Biochemist: What is the target, and where does the binder sit?

Structural biologist: It is a bacterial ABM domain-containing protein. Our nanobody sits on a mostly helical surface bordered by strands and loops. Every structure and binding outcome here is computed, and none is measured.

Biochemist: The target sequence is: MLIIEGWLHFAPGEIDKFAEAARIMVEATHQEEGCLHYSFARDMANPDILRIAERWTDDAALDAHLTSPHMAAFGAGLAQVERIGADIRLYNGDEVRRIM

The starting nanobody, numbered sequentially rather than by an antibody scheme, is: EVQLVESGGGLVQPGGSLRLSCAASGVTISNYLMGWFRQAPGKGREFVATHVTYRKIGRTNYADSVKGRFTISRDNAGNSVYLQMNSLRAEDTAVYYCLFGDLSSFSPGFLEAYWGQGTQVTVSS

Backbone model:
Amino acid sequence: MLIIEGWLHFAPGEIDKFAEAARIMVEATHQEEGCLHYSFARDMANPDILRIAERWTDDAALDAHLTSPHMAAFGAGLAQVERIGADIRLYNGDEVRRIM
Amino acid sequence: EVQLVESGGGLVQPGGSLRLSCAASGVTISNYLMGWFRQAPGKGREFVATHVTYRKIGRTNYADSVKGRFTISRDNAGNSVYLQMNSLRAEDTAVYYCLFGDLSSFSPGFLEAYWGQGTQVTVSS
Repeated sequence: MLIIEGWLHFAPGEIDKFAEAARIMVEATHQEEGCLHYSFARDMANPDILRIAERWTDDAALDAHLTSPHMAAFGAGLAQVERIGADIRLYNGDEVRRIM
Repeated sequence: EVQLVESGGGLVQPGGSLRLSCAASGVTISNYLMGWFRQAPGKGREFVATHVTYRKIGRTNYADSVKGRFTISRDNAGNSVYLQMNSLRAEDTAVYYCLFGDLSSFSPGFLEAYWGQGTQVTVSS
């Protein structure tokens, strides 16, 4: 299982300009084969940070996602807003157990 | 620095053809997305076609509205992408923008994307 987590840090006020593009991206991604989880969330401690959490079945599913039309549209939307930082990481692993 | 040079726009009659070109410089081309978006007057930019190379695997994608009429391709060196547009219709009238996305890593910026200046395509009788 592939796990992506991280954050995008937007310049003050810029995150709201991205909200519709982010929503469209999440909706389209949920329809993809091999998408186990896909979520964008606003950070409670810093309203200019977008938190990212994704789970994918394998490399083929993730590669299809990265090459999709909605990824291209998402990239176009992201290029129109000012960012000041990012940290996004890919892991390979399995669930040990469900805690809740 | 990445630079994109677009060409091939113009005025054409319905049913005609055009070929758009986008040449990229200042890029490493091993993992990338290149493609075309378009913007009609009073509308947002919409996806047209992409060519992606990631982990030596190439893929193409098309918007439903252009499937069967438009073909995206690249040269053997991979520094240029082309959009062959056949059977053009009035609704294809737009400014066409080249997009380059660097997929070399999931480092800061996730997707570093660059736009060309656009080339006008006008389909009119």

The first variant has Gly58Asp, Arg59Lys and Phe106Arg. Gly58 has no steady contact, Arg59 touches target Thr67, and Phe106 touches target Leu66. Do the substitutions undermine the starting design?

Structural biologist: No, they are predicted to build on it, and we keep them. The pose shifts and Lys59 hydrogen-bonds to target Thr67, while Asp58 and Arg106 have no steady partner. That bond may help, but no substitution is isolated.

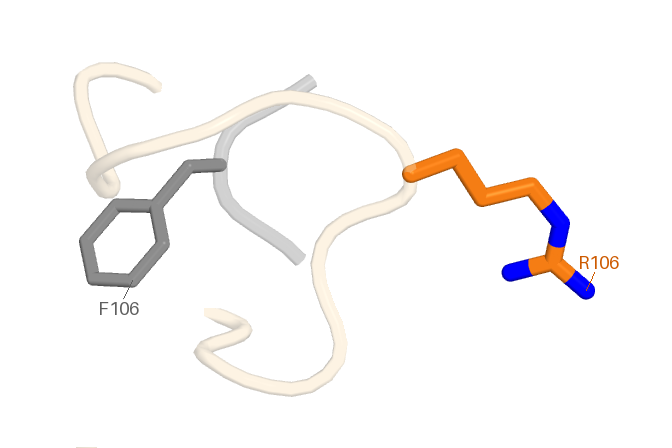
Phe106Arg, with the old binder laid onto the new pose; old side chains are gray, new ones orange, and target residues blue, though none is near enough here. Dashes in these pictures mark polar contacts in a single prediction; the text goes by what most predictions agree on, which may be fewer bonds.

Biochemist: Take Tyr54Arg and Ser107Leu. Tyr54 lies against target Asp63 and Thr67, and Ser107 is free. Is this likely stickier than the best design so far?

Structural biologist: No, predicted less sticky. Arg54 forms a salt bridge with target Asp63 and Leu107 grazes target Ile88, but the pose moves and binder Ile57 and Lys59 lose their packing against Thr67. That may outweigh the charge pairing.

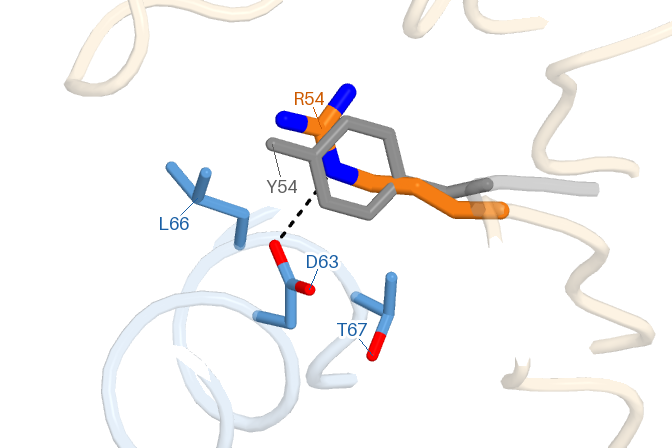
Tyr54Arg beside target Asp63, Leu66 and Thr67.

Biochemist: What about Tyr54Arg with Leu99Arg and Ala113Thr? Leu99 grazes target Ala72, and Ala113 has no partner. Is binding worse?

Structural biologist: Yes, predicted far worse, with no reliable placement. A charge beside nonpolar Ala72 could be costly, but that is conjecture.

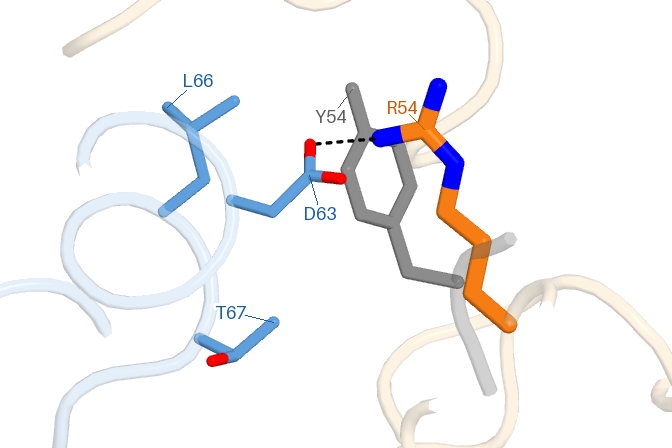
Tyr54Arg with target Asp63, Leu66 and Thr67.

Biochemist: Any penalty from Thr50Ile and Phe110Asn? Thr50 brushes target Ala72, and Phe110 meets target Met71.

Structural biologist: None predicted, and no bonus either, so we leave them. In a shifted pose, Ile50 meets target Pro69 and Asn110 hydrogen-bonds to target Arg83, perhaps offsetting the lost packing.

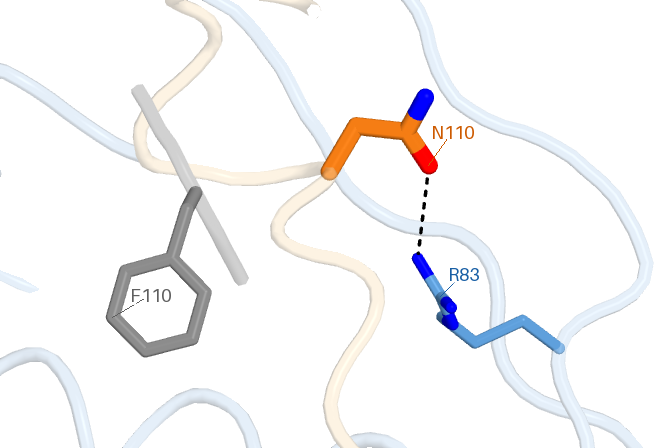
Phe110Asn and target Arg83, with the old binder laid onto the new pose.

Biochemist: Neither Ser105 nor Gly109 has a steady contact. Do Ser105Asn and Gly109Phe undermine the interface?

Structural biologist: No, they build on it in the prediction, and both stay. Asn105 remains free, while Phe109 covers target Met71 and Ala72. Burying that nonpolar patch under a ring is the likelier contribution.

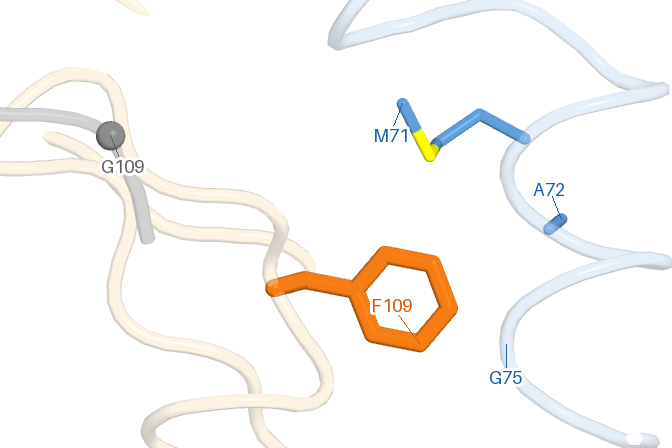
Gly109Phe near target Met71, Ala72 and Gly75, with the old binder laid onto the new pose.

Biochemist: Binder Lys59 hydrogen-bonds to and rests against target Thr67, and Pro108 touches target Leu66. Are Lys59Arg and Pro108Arg likely to add stickiness?

Structural biologist: No, they are expected to reduce it. The pose shifts, Arg59 keeps the hydrogen bonds without the packing, and Arg108 finds no partner. Losing proline may also loosen CDR3.

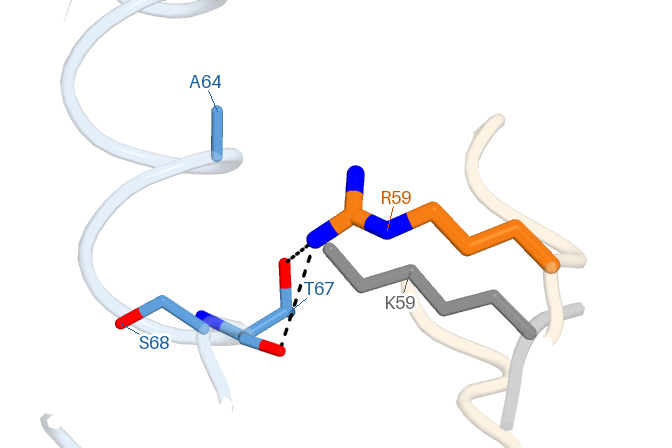
Lys59Arg beside target Ala64, Thr67 and Ser68.

Biochemist: Tyr54 hydrogen-bonds to target Asp63, and Lys59 still holds target Thr67. Is a variant with Tyr54Asn and Lys59Tyr worse?

Structural biologist: Yes, far worse in the prediction, which settles on no dependable pose. Disturbing both CDR2 anchors together may be too much.

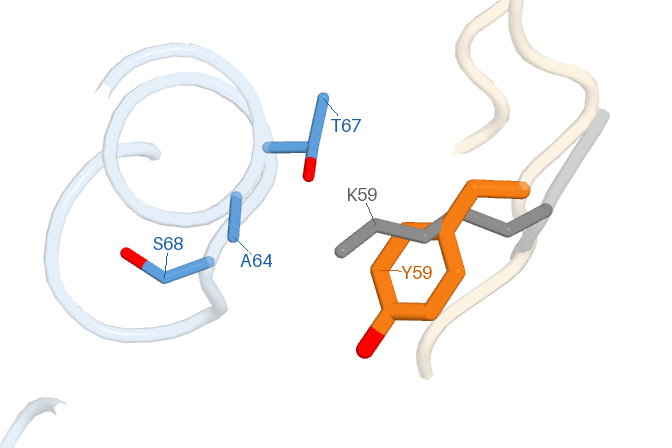
Lys59Tyr beside target Ala64, Thr67 and Ser68.

Biochemist: Leu103 makes no steady contact. Any penalty from Leu103Met?

Structural biologist: None; it is a predicted bonus, and we keep it. Met103 and binder Tyr54 both reach target Leu66, although Lys59 loses one hydrogen bond. Methionine's longer, flexible chain probably reaches where branched leucine cannot.

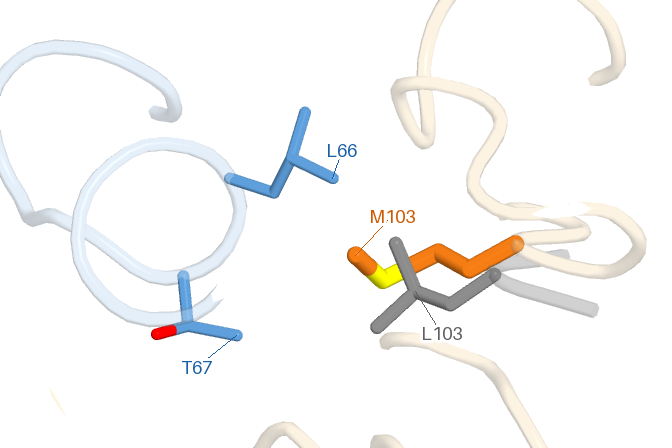
Leu103Met beside target Leu66 and Thr67.

Biochemist: Consider Val52Thr, Lys59His and Phe110Glu. Val52 and Lys59 contact target Thr67, and Phe110 now lies against target Met71, Phe74, Gly75 and Leu78. Do these undermine binding?

Structural biologist: Yes, severely, by prediction, and no convincing pose emerges. Asparagine was tolerated at 110 earlier, but a charge in this hydrophobic patch may be harder to accommodate. The other substitutions could contribute.

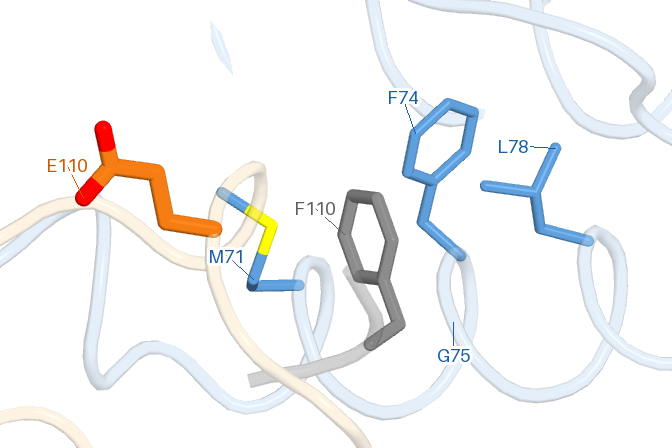
Phe110Glu near target Met71, Phe74, Gly75 and Leu78, with the variant laid onto the earlier pose.

Biochemist: How about Tyr54His, Met103Phe and Phe109Val? On the target, Tyr54 touches Asp63, Leu66 and Thr67, Met103 touches Leu66, and Phe109 covers Met71, Ala72 and Gly75. Likely stickier?

Structural biologist: No, predicted much less sticky. Phe103 meets Leu66 and Thr67, but His54 retains only Asp63, Val109 loses contact, and binder Lys59 releases Thr67. The smaller side chains at 54 and 109 probably leave too much uncovered.

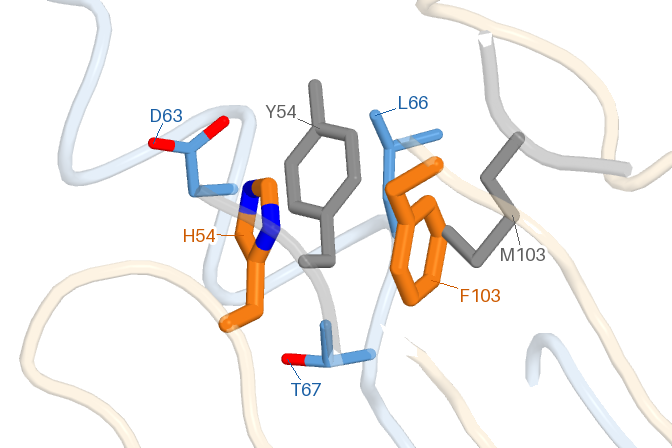
Tyr54His and Met103Phe beside target Asp63, Leu66 and Thr67.

Biochemist: Tyr32, in CDR1, has no steady target contact. Is Tyr32Asn worse?

Structural biologist: Yes, predicted far worse. Asn32 makes no contact either, yet binder Tyr54 loses target Leu66 and Thr67. The tyrosine may support the binding loops from behind.

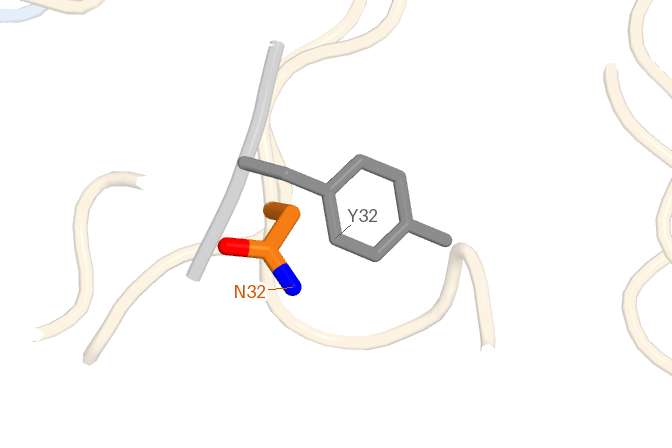
Tyr32Asn, with no target residue close enough to draw.

Biochemist: Met103 rests on target Leu66. Any penalty from Met103Ser?

Structural biologist: Yes, a large predicted penalty. Ser103 makes no contact, and binder Tyr54 also loses Leu66. A short, polar side chain probably cannot sustain that hydrophobic cluster.

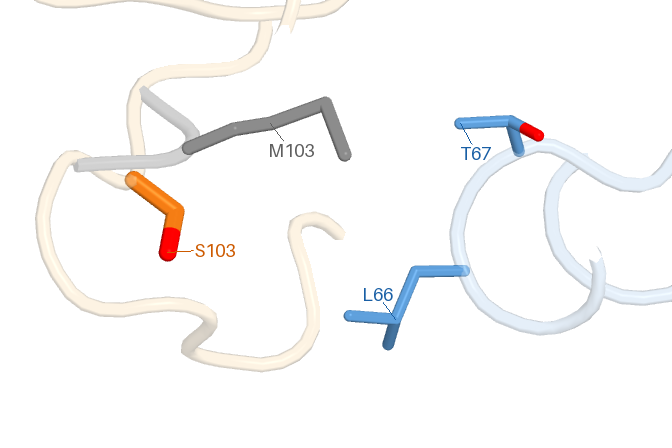
Met103Ser beside target Leu66 and Thr67.

Biochemist: Asn31 and Ser107 both lack steady contacts. Do Asn31Glu and Ser107Arg undermine the best design so far?

Structural biologist: No, they are predicted to build on it, and both stay. Neither new residue engages the target, but binder Arg106 gains target Leu62 and binder Leu111 gains target Leu8. Any effect seems indirect, and the contacts don't reveal its cause.

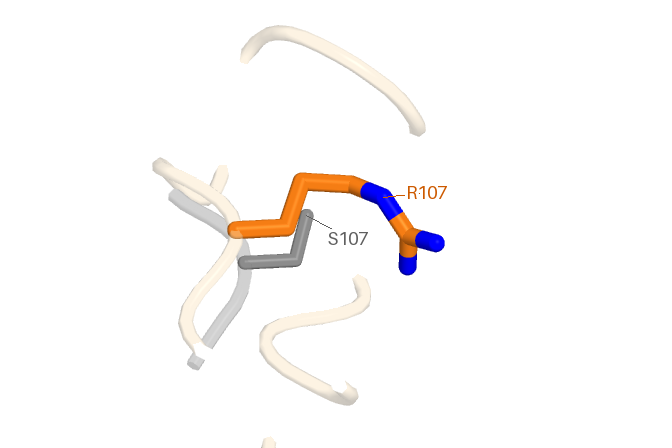
Ser107Arg, with no target residue close enough to draw.

Biochemist: Take Arg106Glu, Phe109Leu and Leu111Ile. Arg106 forms salt bridges with target Asp59 and Asp63, Phe109 covers the target Met71 patch, and Leu111 touches target Leu8 while its backbone bonds to target Arg83. Likely stickier?

Structural biologist: No, predicted far less sticky. The pose shifts, Glu106 has no partner, Leu109 moves to target Ile4, and Ile111 to Met71. Repulsion between glutamate and the aspartates is plausible, though not isolated.

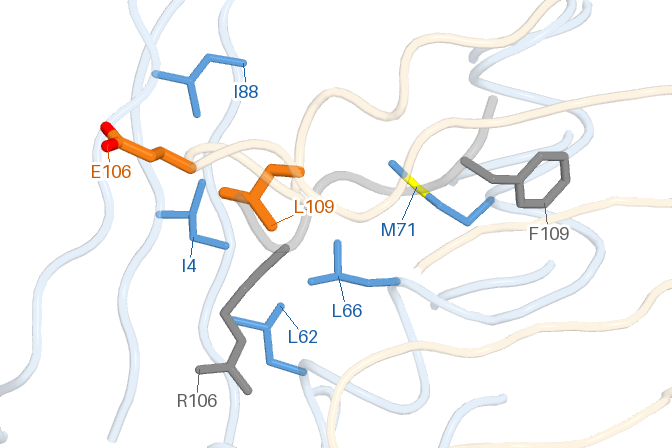
Phe109Leu and Arg106Glu near target Ile4, Leu62, Leu66, Met71 and Ile88, with the old binder laid onto the new pose.

Biochemist: Arg55 forms a salt bridge with target Asp63, and Leu111 holds target Leu8 and Arg83. Is the Arg55Thr and Leu111Asn variant worse?

Structural biologist: Yes, predicted worse. Thr55 only skims Asp63 and Asn111 disengages, though the backbone of binder Phe110 picks up Arg83. Both lost charge pairing and lost hydrophobic contact may matter.

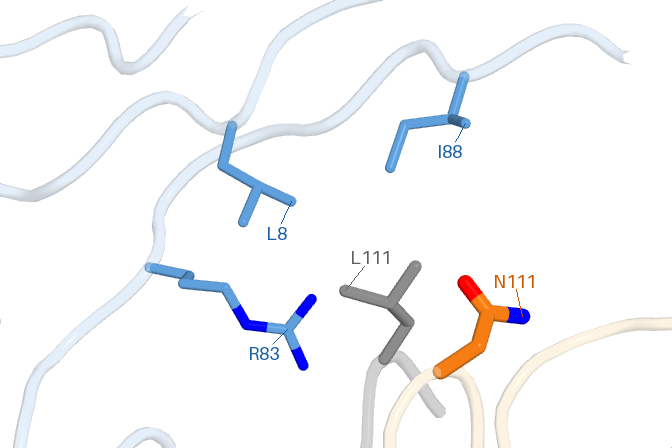
Leu111Asn near target Leu8, Arg83 and Ile88.

Biochemist: Any penalty from Ile57Leu and Leu111Tyr? Ile57 touches target Asp63 and Thr67, and Leu111 sits as before.

Structural biologist: Yes, a predicted penalty. Leu57 keeps both contacts, but Tyr111 has none, and binder Pro108 loses target Leu66. Tyrosine may fit poorly where leucine sits.

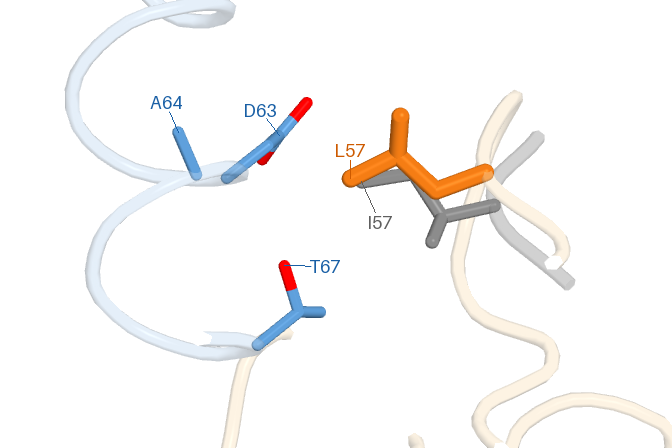
Ile57Leu beside target Asp63, Ala64 and Thr67.

Biochemist: Val52 touches target Thr67, and Lys59 bonds to its backbone. Do Val52Thr and Lys59Leu undermine binding?

Structural biologist: No, the variant is predicted to keep pace, and we leave it aside. Thr52 grazes Thr67, and Leu59 rests against it. Packing may replace the hydrogen bond, so lysine seems dispensable here.

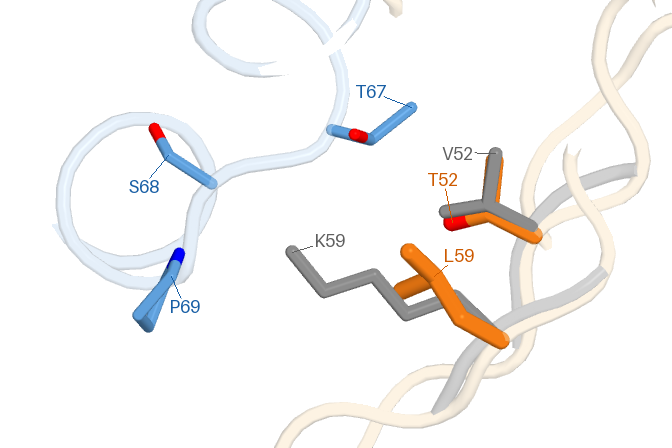
Lys59Leu and Val52Thr beside target Thr67, Ser68 and Pro69.

Biochemist: Which design comes out best?

Structural biologist: The one carrying Asn31Glu, Gly58Asp, Arg59Lys, Leu103Met, Ser105Asn, Phe106Arg, Ser107Arg and Gly109Phe. It is predicted to bind far better than the start, with a confidently modelled interface. Its sequence is: EVQLVESGGGLVQPGGSLRLSCAASGVTISEYLMGWFRQAPGKGREFVATHVTYRKIDKTNYADSVKGRFTISRDNAGNSVYLQMNSLRAEDTAVYYCLFGDMSNRRPFFLEAYWGQGTQVTVSS

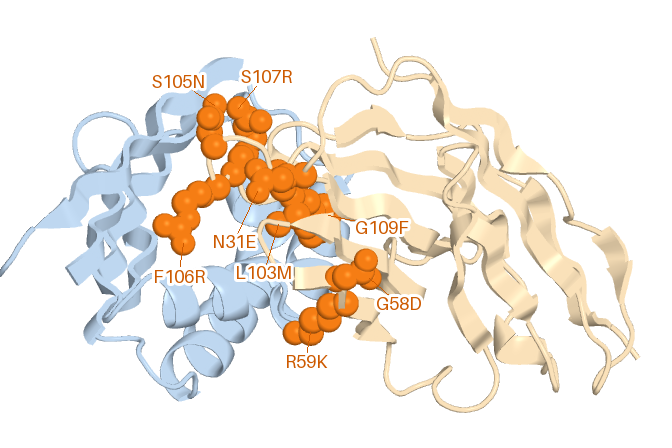
The final complex, with the target pale blue, the binder pale orange, and side chains differing from the start as orange spheres.

Biochemist: So what does this target want from a binder?

Structural biologist: The predictions favor positive charge from binder Arg55 and Arg106 facing the target's acidic Asp59 and Asp63. They favor hydrophobic cover elsewhere: Met103 and Pro108 on target Leu66, phenylalanines at 109 and 110 around target Met71, and Leu111 on target Leu8. Binder Tyr54 bridges both chemistries, bonding to Asp63 while covering Leu66. Framework Phe37 and Phe47 cover the target's helical alanines, and binder position 59 can meet target Thr67 with lysine or leucine.

They disfavor serine at binder position 103 and asparagine at 32, even though Tyr32 has no steady target contact. Acidic residues at 106 or 110 and replacements of Tyr54 or Leu111 also look unfavorable, although those appear only alongside other substitutions.